User: A lone phenylalanine stands out among the lysines, arginines and leucines of a mostly helical site on small ribosomal subunit protein bS20, from a candidate division Zixibacteria bacterium. What does a nanobody need to bind there?

Target: MPQHKSAIKRMKTSRLARQRNKRVKTSIRSALKTFNSEKNPENLKTVAKVLDKAALKNVIHKNKAARLKSRLAKTVASQTK

Starting nanobody: QVQLQESGGGLVQAGGSLRLSCAASGTDYFILGSGWYRQAPGKEREFVATIDLAGRTKYADSVKGRFTISRDNAKNTVYLQMNSLKPEDTAVYYCAVEALVFDDEISLRTYWGQGTQVTVSS

Predicted complex (target, then binder):
């Protein structure tokens, strides 16, 4: 089995993983930016979904995602009555 | 990455005022909260004030009513207005920022400035 083909496959797989992670990061940035401009339950739900997806893809550790969601939820709770 | 730069420290007479600034720079971060801490010679670093994402503030009892934390989100800068200064307020003041950082992995990190000296003479 040619080593050249195996090396090409590994390079392509690594590139696809980096592209996927970049898209996940972009989704998080966008959701956080929107949440920061208007801190409401709808925008919280969007950020939470994106963070959960990122944790499933190992872009952020699940414990860090959970801690971040909790902090964002406290922010929303303090703005509602 | 986040770099923090404090400014506004100096020598002031008791009863005077100073305003500290902490400017955050860098790229690919989201600030979750900011704060000020201080350390006098021979003592442990102590909490002074924080401001969270919602704009809620907390203060140490020793500075409550005299110090005010605020921020300018457009400039990524947090301020500490210090009024009615006492010799006991003499310390190195440190800015701290907790941020979500978009590195190779996404992480929550606390960044510290290098500190600015505040000296209050009687």

Expert: We can follow the substitutions step by step, comparing each variant with the best design so far. All structures and effects on binding come from a model, with nothing measured. Numbering is sequential along each chain, not an antibody scheme.

User: Binder L53, in CDR2, rests against target T75. Is L53Y predicted to give a better binder?

Expert: No, it is predicted far worse, with no reliable placement on the target. Tyrosine may be too bulky for the space leucine fills.

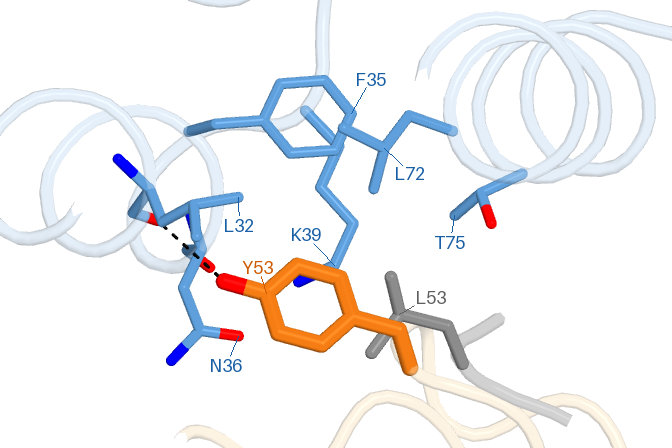
L53Y near target F35, K39 and T75, with the old side chain gray, the new one orange and target residues blue. The close-ups each come from a single predicted structure, whose polar contacts are dashed; the description keeps to bonds found in a majority of the models.

User: Binder D28 forms a salt bridge with target R29, F30 lies against target L32 and N36, and D104 has a backbone hydrogen bond to target K25. Evaluate the effect of D28E, F30M and D104Y together.

Expert: Predicted affinity decreases, and the pose becomes uncertain. Disturbing the two CDR1 contacts could be responsible, but no single substitution can be blamed.

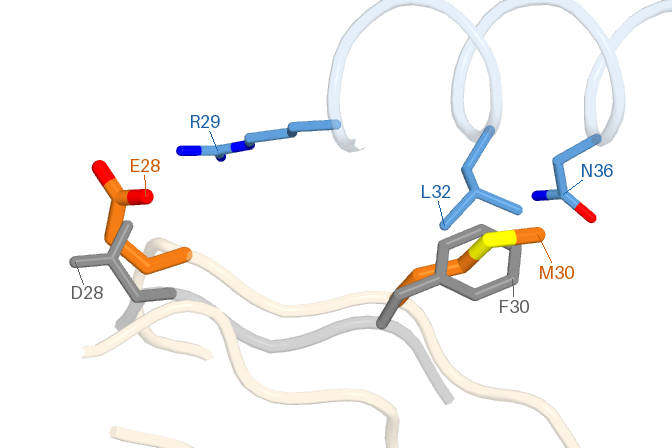
F30M and D28E beside target R29, L32 and N36.

User: Binder R56, in CDR2, leans on target S78. What happens with R56H?

Expert: Predicted binding stays about level. Histidine keeps that contact and adds a hydrogen bond to the serine, while binder I106 loses its backbone hydrogen bond with target V59. Gain and loss may cancel, and the substitution is not kept.

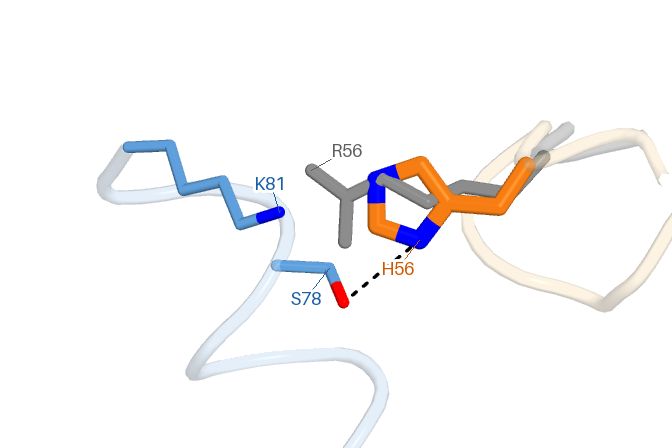
R56H with target S78 and K81.

User: How would you describe the impact of F30Q, which removes the ring lying against target L32 and N36?

Expert: Most likely negative, according to the prediction, which leaves the complex unsettled. Flexible, polar glutamine probably covers the target's leucine less well than a flat, hydrophobic ring.

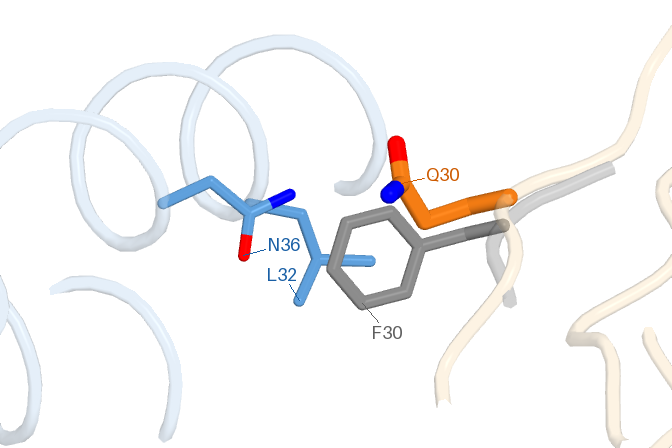
F30Q next to target L32 and N36.

User: Is it true that D28G, removing the salt bridge to target R29, would leave binding unaffected?

Expert: Yes, predicted binding is essentially unaffected. Glycine only grazes the arginine. Binder F102 gains contact with target L32, perhaps compensating, while binder R56 loses its packing against target S78 and binder I106 its hold on target V59. The starting design remains the best so far.

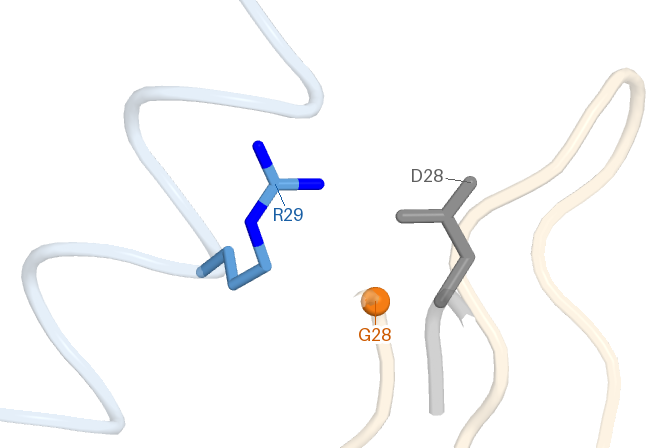
D28G opposite target R29.

User: Is L53V, shortening the leucine that meets target T75, predicted to bind better?

Expert: No, it is predicted worse, and no dependable pose emerges. Valine is still hydrophobic, but it branches closer to the backbone and may not reach the target helix.

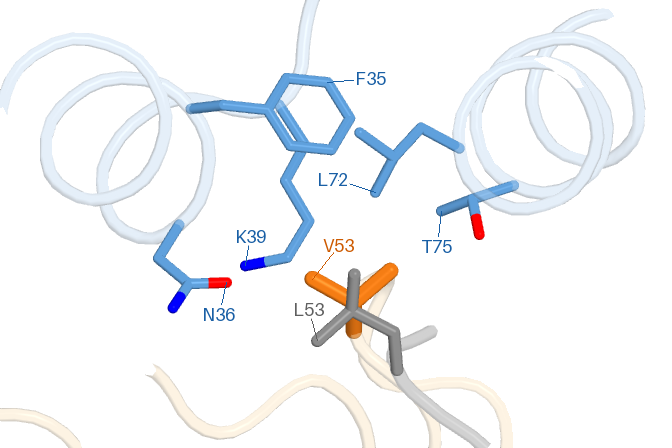
L53V among target F35, N36, K39, L72 and T75.

User: Binder R109, in CDR3, has no consistent contact with the target. Evaluate the effect of R109E on affinity.

Expert: Predicted affinity increases, and R109E is carried forward. The glutamate has no consistent partner either, so direct contacts do not explain the gain. Swapping a positive charge for a negative one plausibly suits a target so rich in lysine and arginine.

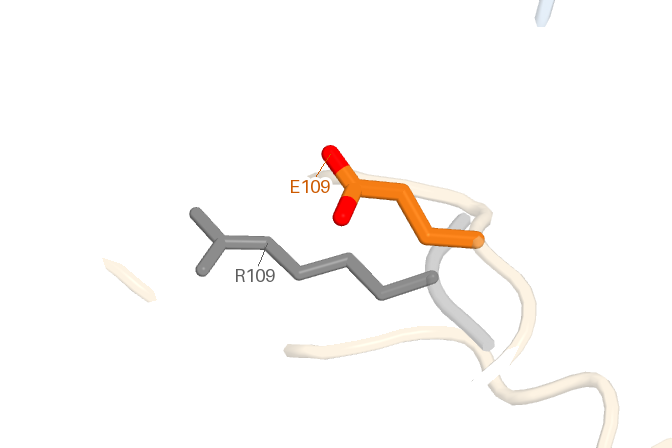
R109E, with no target residue near enough to be drawn.

User: With E109 in place, binder D28 still pairs with target R29. What happens when this design carries D28G?

Expert: Predicted binding deteriorates. Glycine again only brushes the arginine, and binder L108 stops packing against target R67. The salt bridge seems to matter more here, so a substitution that is neutral in one design need not be neutral in another.

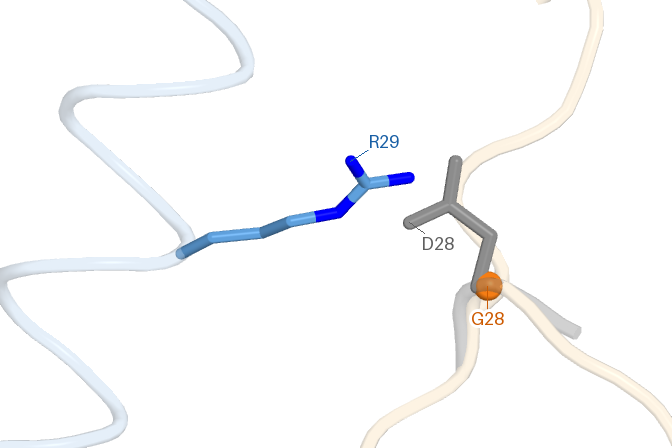
D28G and target R29.

User: Besides that D28 salt bridge, binder L53 now sits against target F35, K39 and T75, and binder L108 meets target R67 through packing and a backbone hydrogen bond. How would you describe the impact of D28V, L53I and L108A?

Expert: Strongly negative, by prediction, with no trustworthy pose. Losing a charge while reshaping one leucine and trimming another may weaken all three loops at once, though their shares cannot be separated.

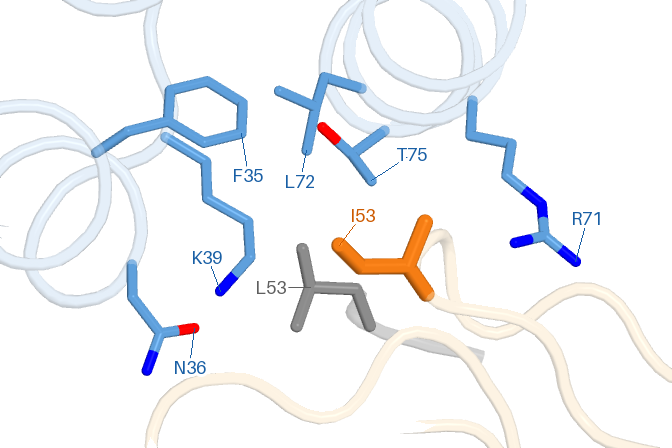
L53I with target residues including F35, K39 and T75.

User: Binder S107, in CDR3, just brushes target K64. Would S107Y leave binding unaffected?

Expert: No, binding is expected to drop. Tyrosine finds no lasting contact, so it seems to add bulk while offering the lysine nothing useful.

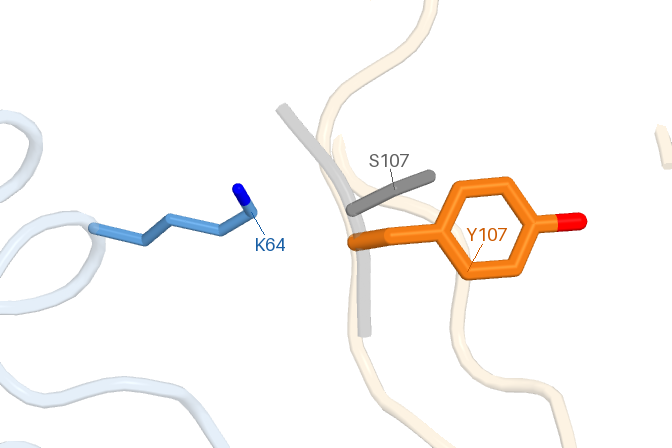
S107Y near target K64.

User: L53A trims the side chain lying against target F35, K39 and T75. Is this variant predicted to be the better binder?

Expert: No, it is predicted far worse, and its placement is uncertain. A methyl group probably cannot cover the target's phenylalanine and the hydrocarbon stem of its lysine as leucine does.

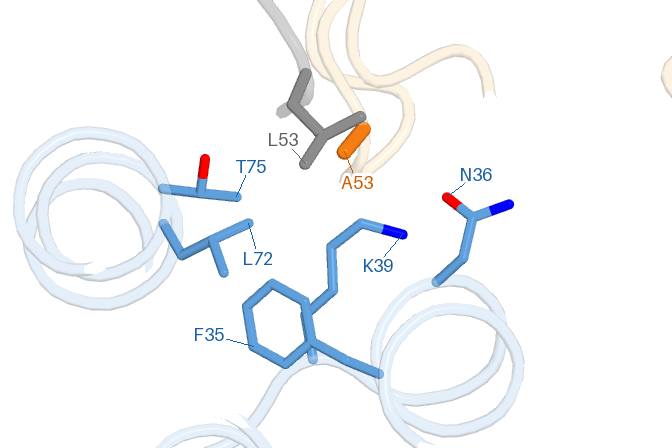
L53A facing target F35, N36, K39, L72 and T75.

User: Evaluate L53V at that same patch, now in the design carrying E109.

Expert: Computed affinity falls sharply, again without a clear pose. With tyrosine, alanine and valine each faring worse, the patch appears to select for leucine's size and shape, beyond simple hydrophobicity.

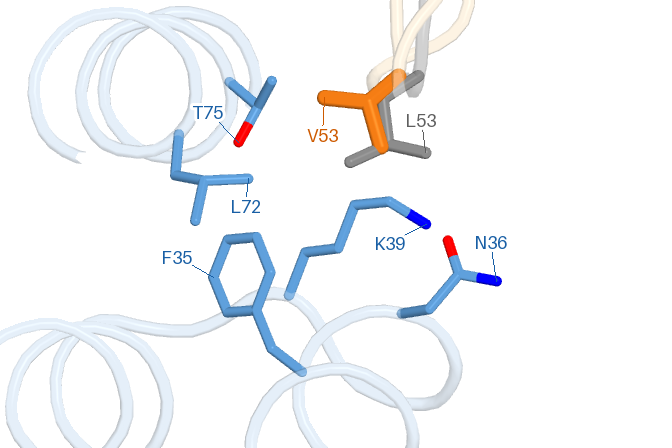
L53V shown with target F35, K39 and T75.

User: Binder D28 pairs with target R29, L100 in CDR3 rests on target L68, and S107 grazes target K64. What happens with D28E, L100G and S107P?

Expert: Modelled binding deteriorates greatly, and the complex is poorly defined. Glycine removes a hydrophobic side chain, proline may distort CDR3, and glutamate may misplace the charge. Any of these could contribute.

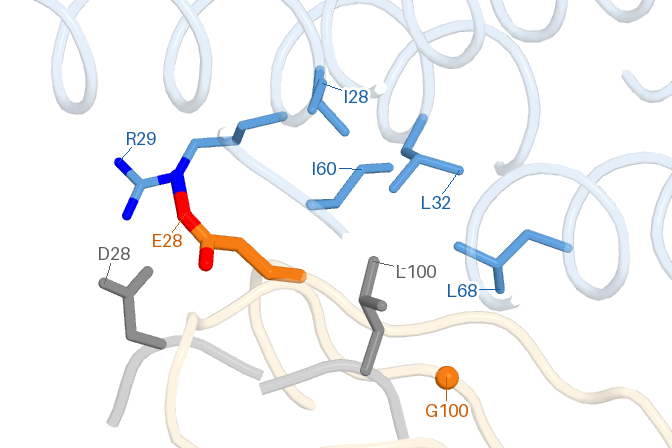
L100G and D28E with target I28, R29, L32, I60 and L68.

User: Binder F102, in CDR3, nestles against target K25, I28 and R29. How would you describe the impact of F102W?

Expert: Very negative, the prediction suggests, with no convincing arrangement of the two proteins. Tryptophan is also aromatic, but its double ring may not fit among these helical residues.

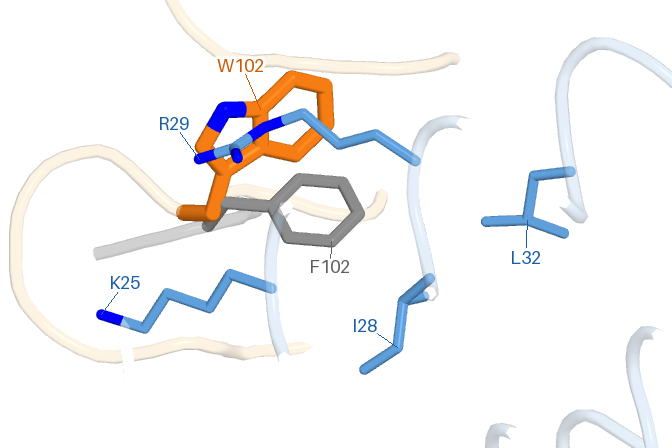
F102W laid onto the earlier design's pose, beside target K25, I28, R29 and L32.

User: Is it true that S107D, replacing the serine that hardly reaches target K64, would leave binding unaffected?

Expert: No, binding is predicted to rise. Aspartate forms a salt bridge with target K64, binder E109 gains another to the same lysine, and binder L108 packs against it. Unlike tyrosine, a short acidic side chain complements the charge and may draw this stretch of loop closer. S107D joins R109E in the best design so far.

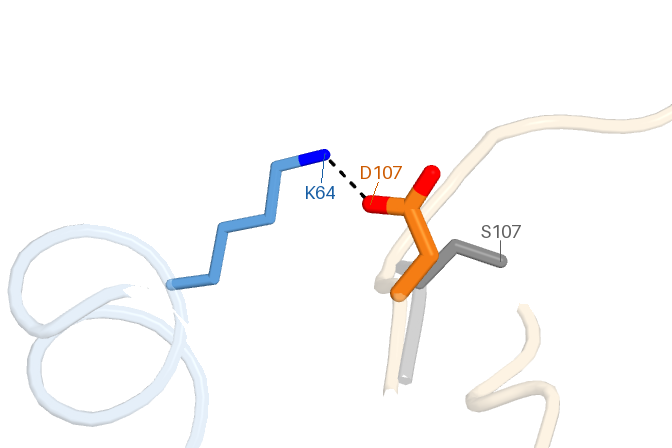
S107D beside target K64.

User: Binder Y29 has no stable target contact, and R56 now only skims target S78. Binder I106 lies against target K25, V59 and I60, with a hydrogen bond between its backbone and that valine's. Is a variant with Y29F, R56Q and I106V predicted to bind better?

Expert: Yes, it is predicted better, and all three are kept. Binder F29 still lacks a stable contact, while Q56 settles against target S78. Binder V106 packs with target K25, I28 and I60 and keeps the backbone bond, though binder D104 loses its own to target K25. Less positive charge or a snugger fit may help, but no substitution is isolated.

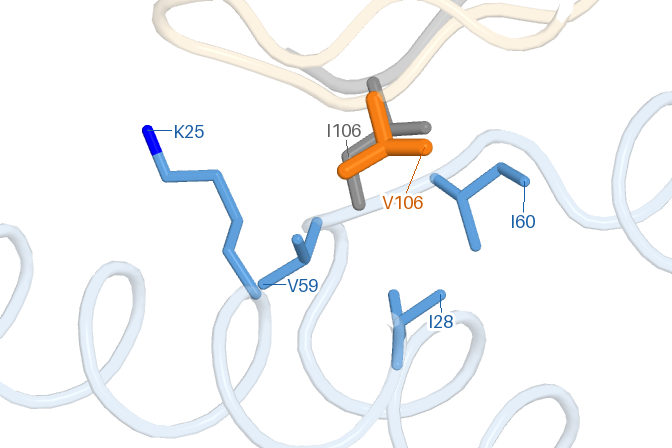
I106V among target K25, I28, V59 and I60.

User: Binder Q56 touches target S78, F102 sits against target K25, I28 and R29, and D107 pairs with target K64. Evaluate Q56N, F102D and D107K together.

Expert: Predicted affinity decreases steeply, leaving no credible pose. Losing the aromatic ring and setting a lysine opposite target K64 are both plausible causes, and the shorter asparagine may contribute too.

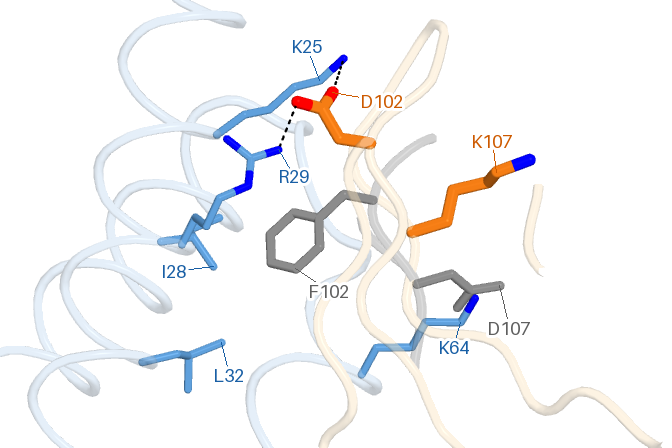
F102D and D107K with target K25, I28, R29, L32 and K64.

User: Which design is best overall?

Expert: The one carrying Y29F, R56Q, I106V, S107D and R109E. It is predicted to bind far better than the start, with a confidently modelled interface.

Final nanobody: QVQLQESGGGLVQAGGSLRLSCAASGTDFFILGSGWYRQAPGKEREFVATIDLAGQTKYADSVKGRFTISRDNAKNTVYLQMNSLKPEDTAVYYCAVEALVFDDEVDLETYWGQGTQVTVSS

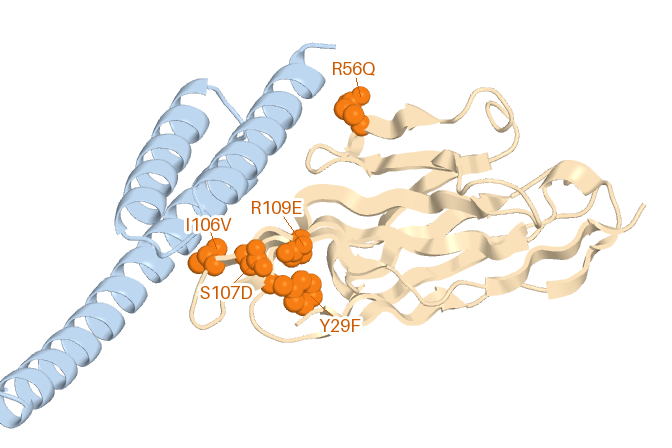
The whole final complex, with the target pale blue, the binder pale orange and side chains that differ from the start as orange spheres.

User: What does this target want from a binder?

Expert: The predictions favor closely fitted hydrophobic side chains, supported by acidic ones. Binder L53 covers target F35, K39 and T75, F102 fits against target K25, I28 and R29, and F30 lies on target L32 and N36. Binder L32, L100 and L108 gather around target L68, while V106 bonds through its backbone to target V59, although none of these four positions is tested alone.

For charge, they favor binder D107 and E109 around target K64, and D28 opposite target R29, whose value depends on the surrounding design. Binder E98, never varied, pairs with target R67 and R71. Binder position 56 is more tolerant, accepting histidine or, alongside other substitutions, glutamine.

The predictions argue against enlarging or shrinking binder L53, putting tryptophan at 102, glutamine at 30 or tyrosine at 107, and probably against placing positive charge near target K64.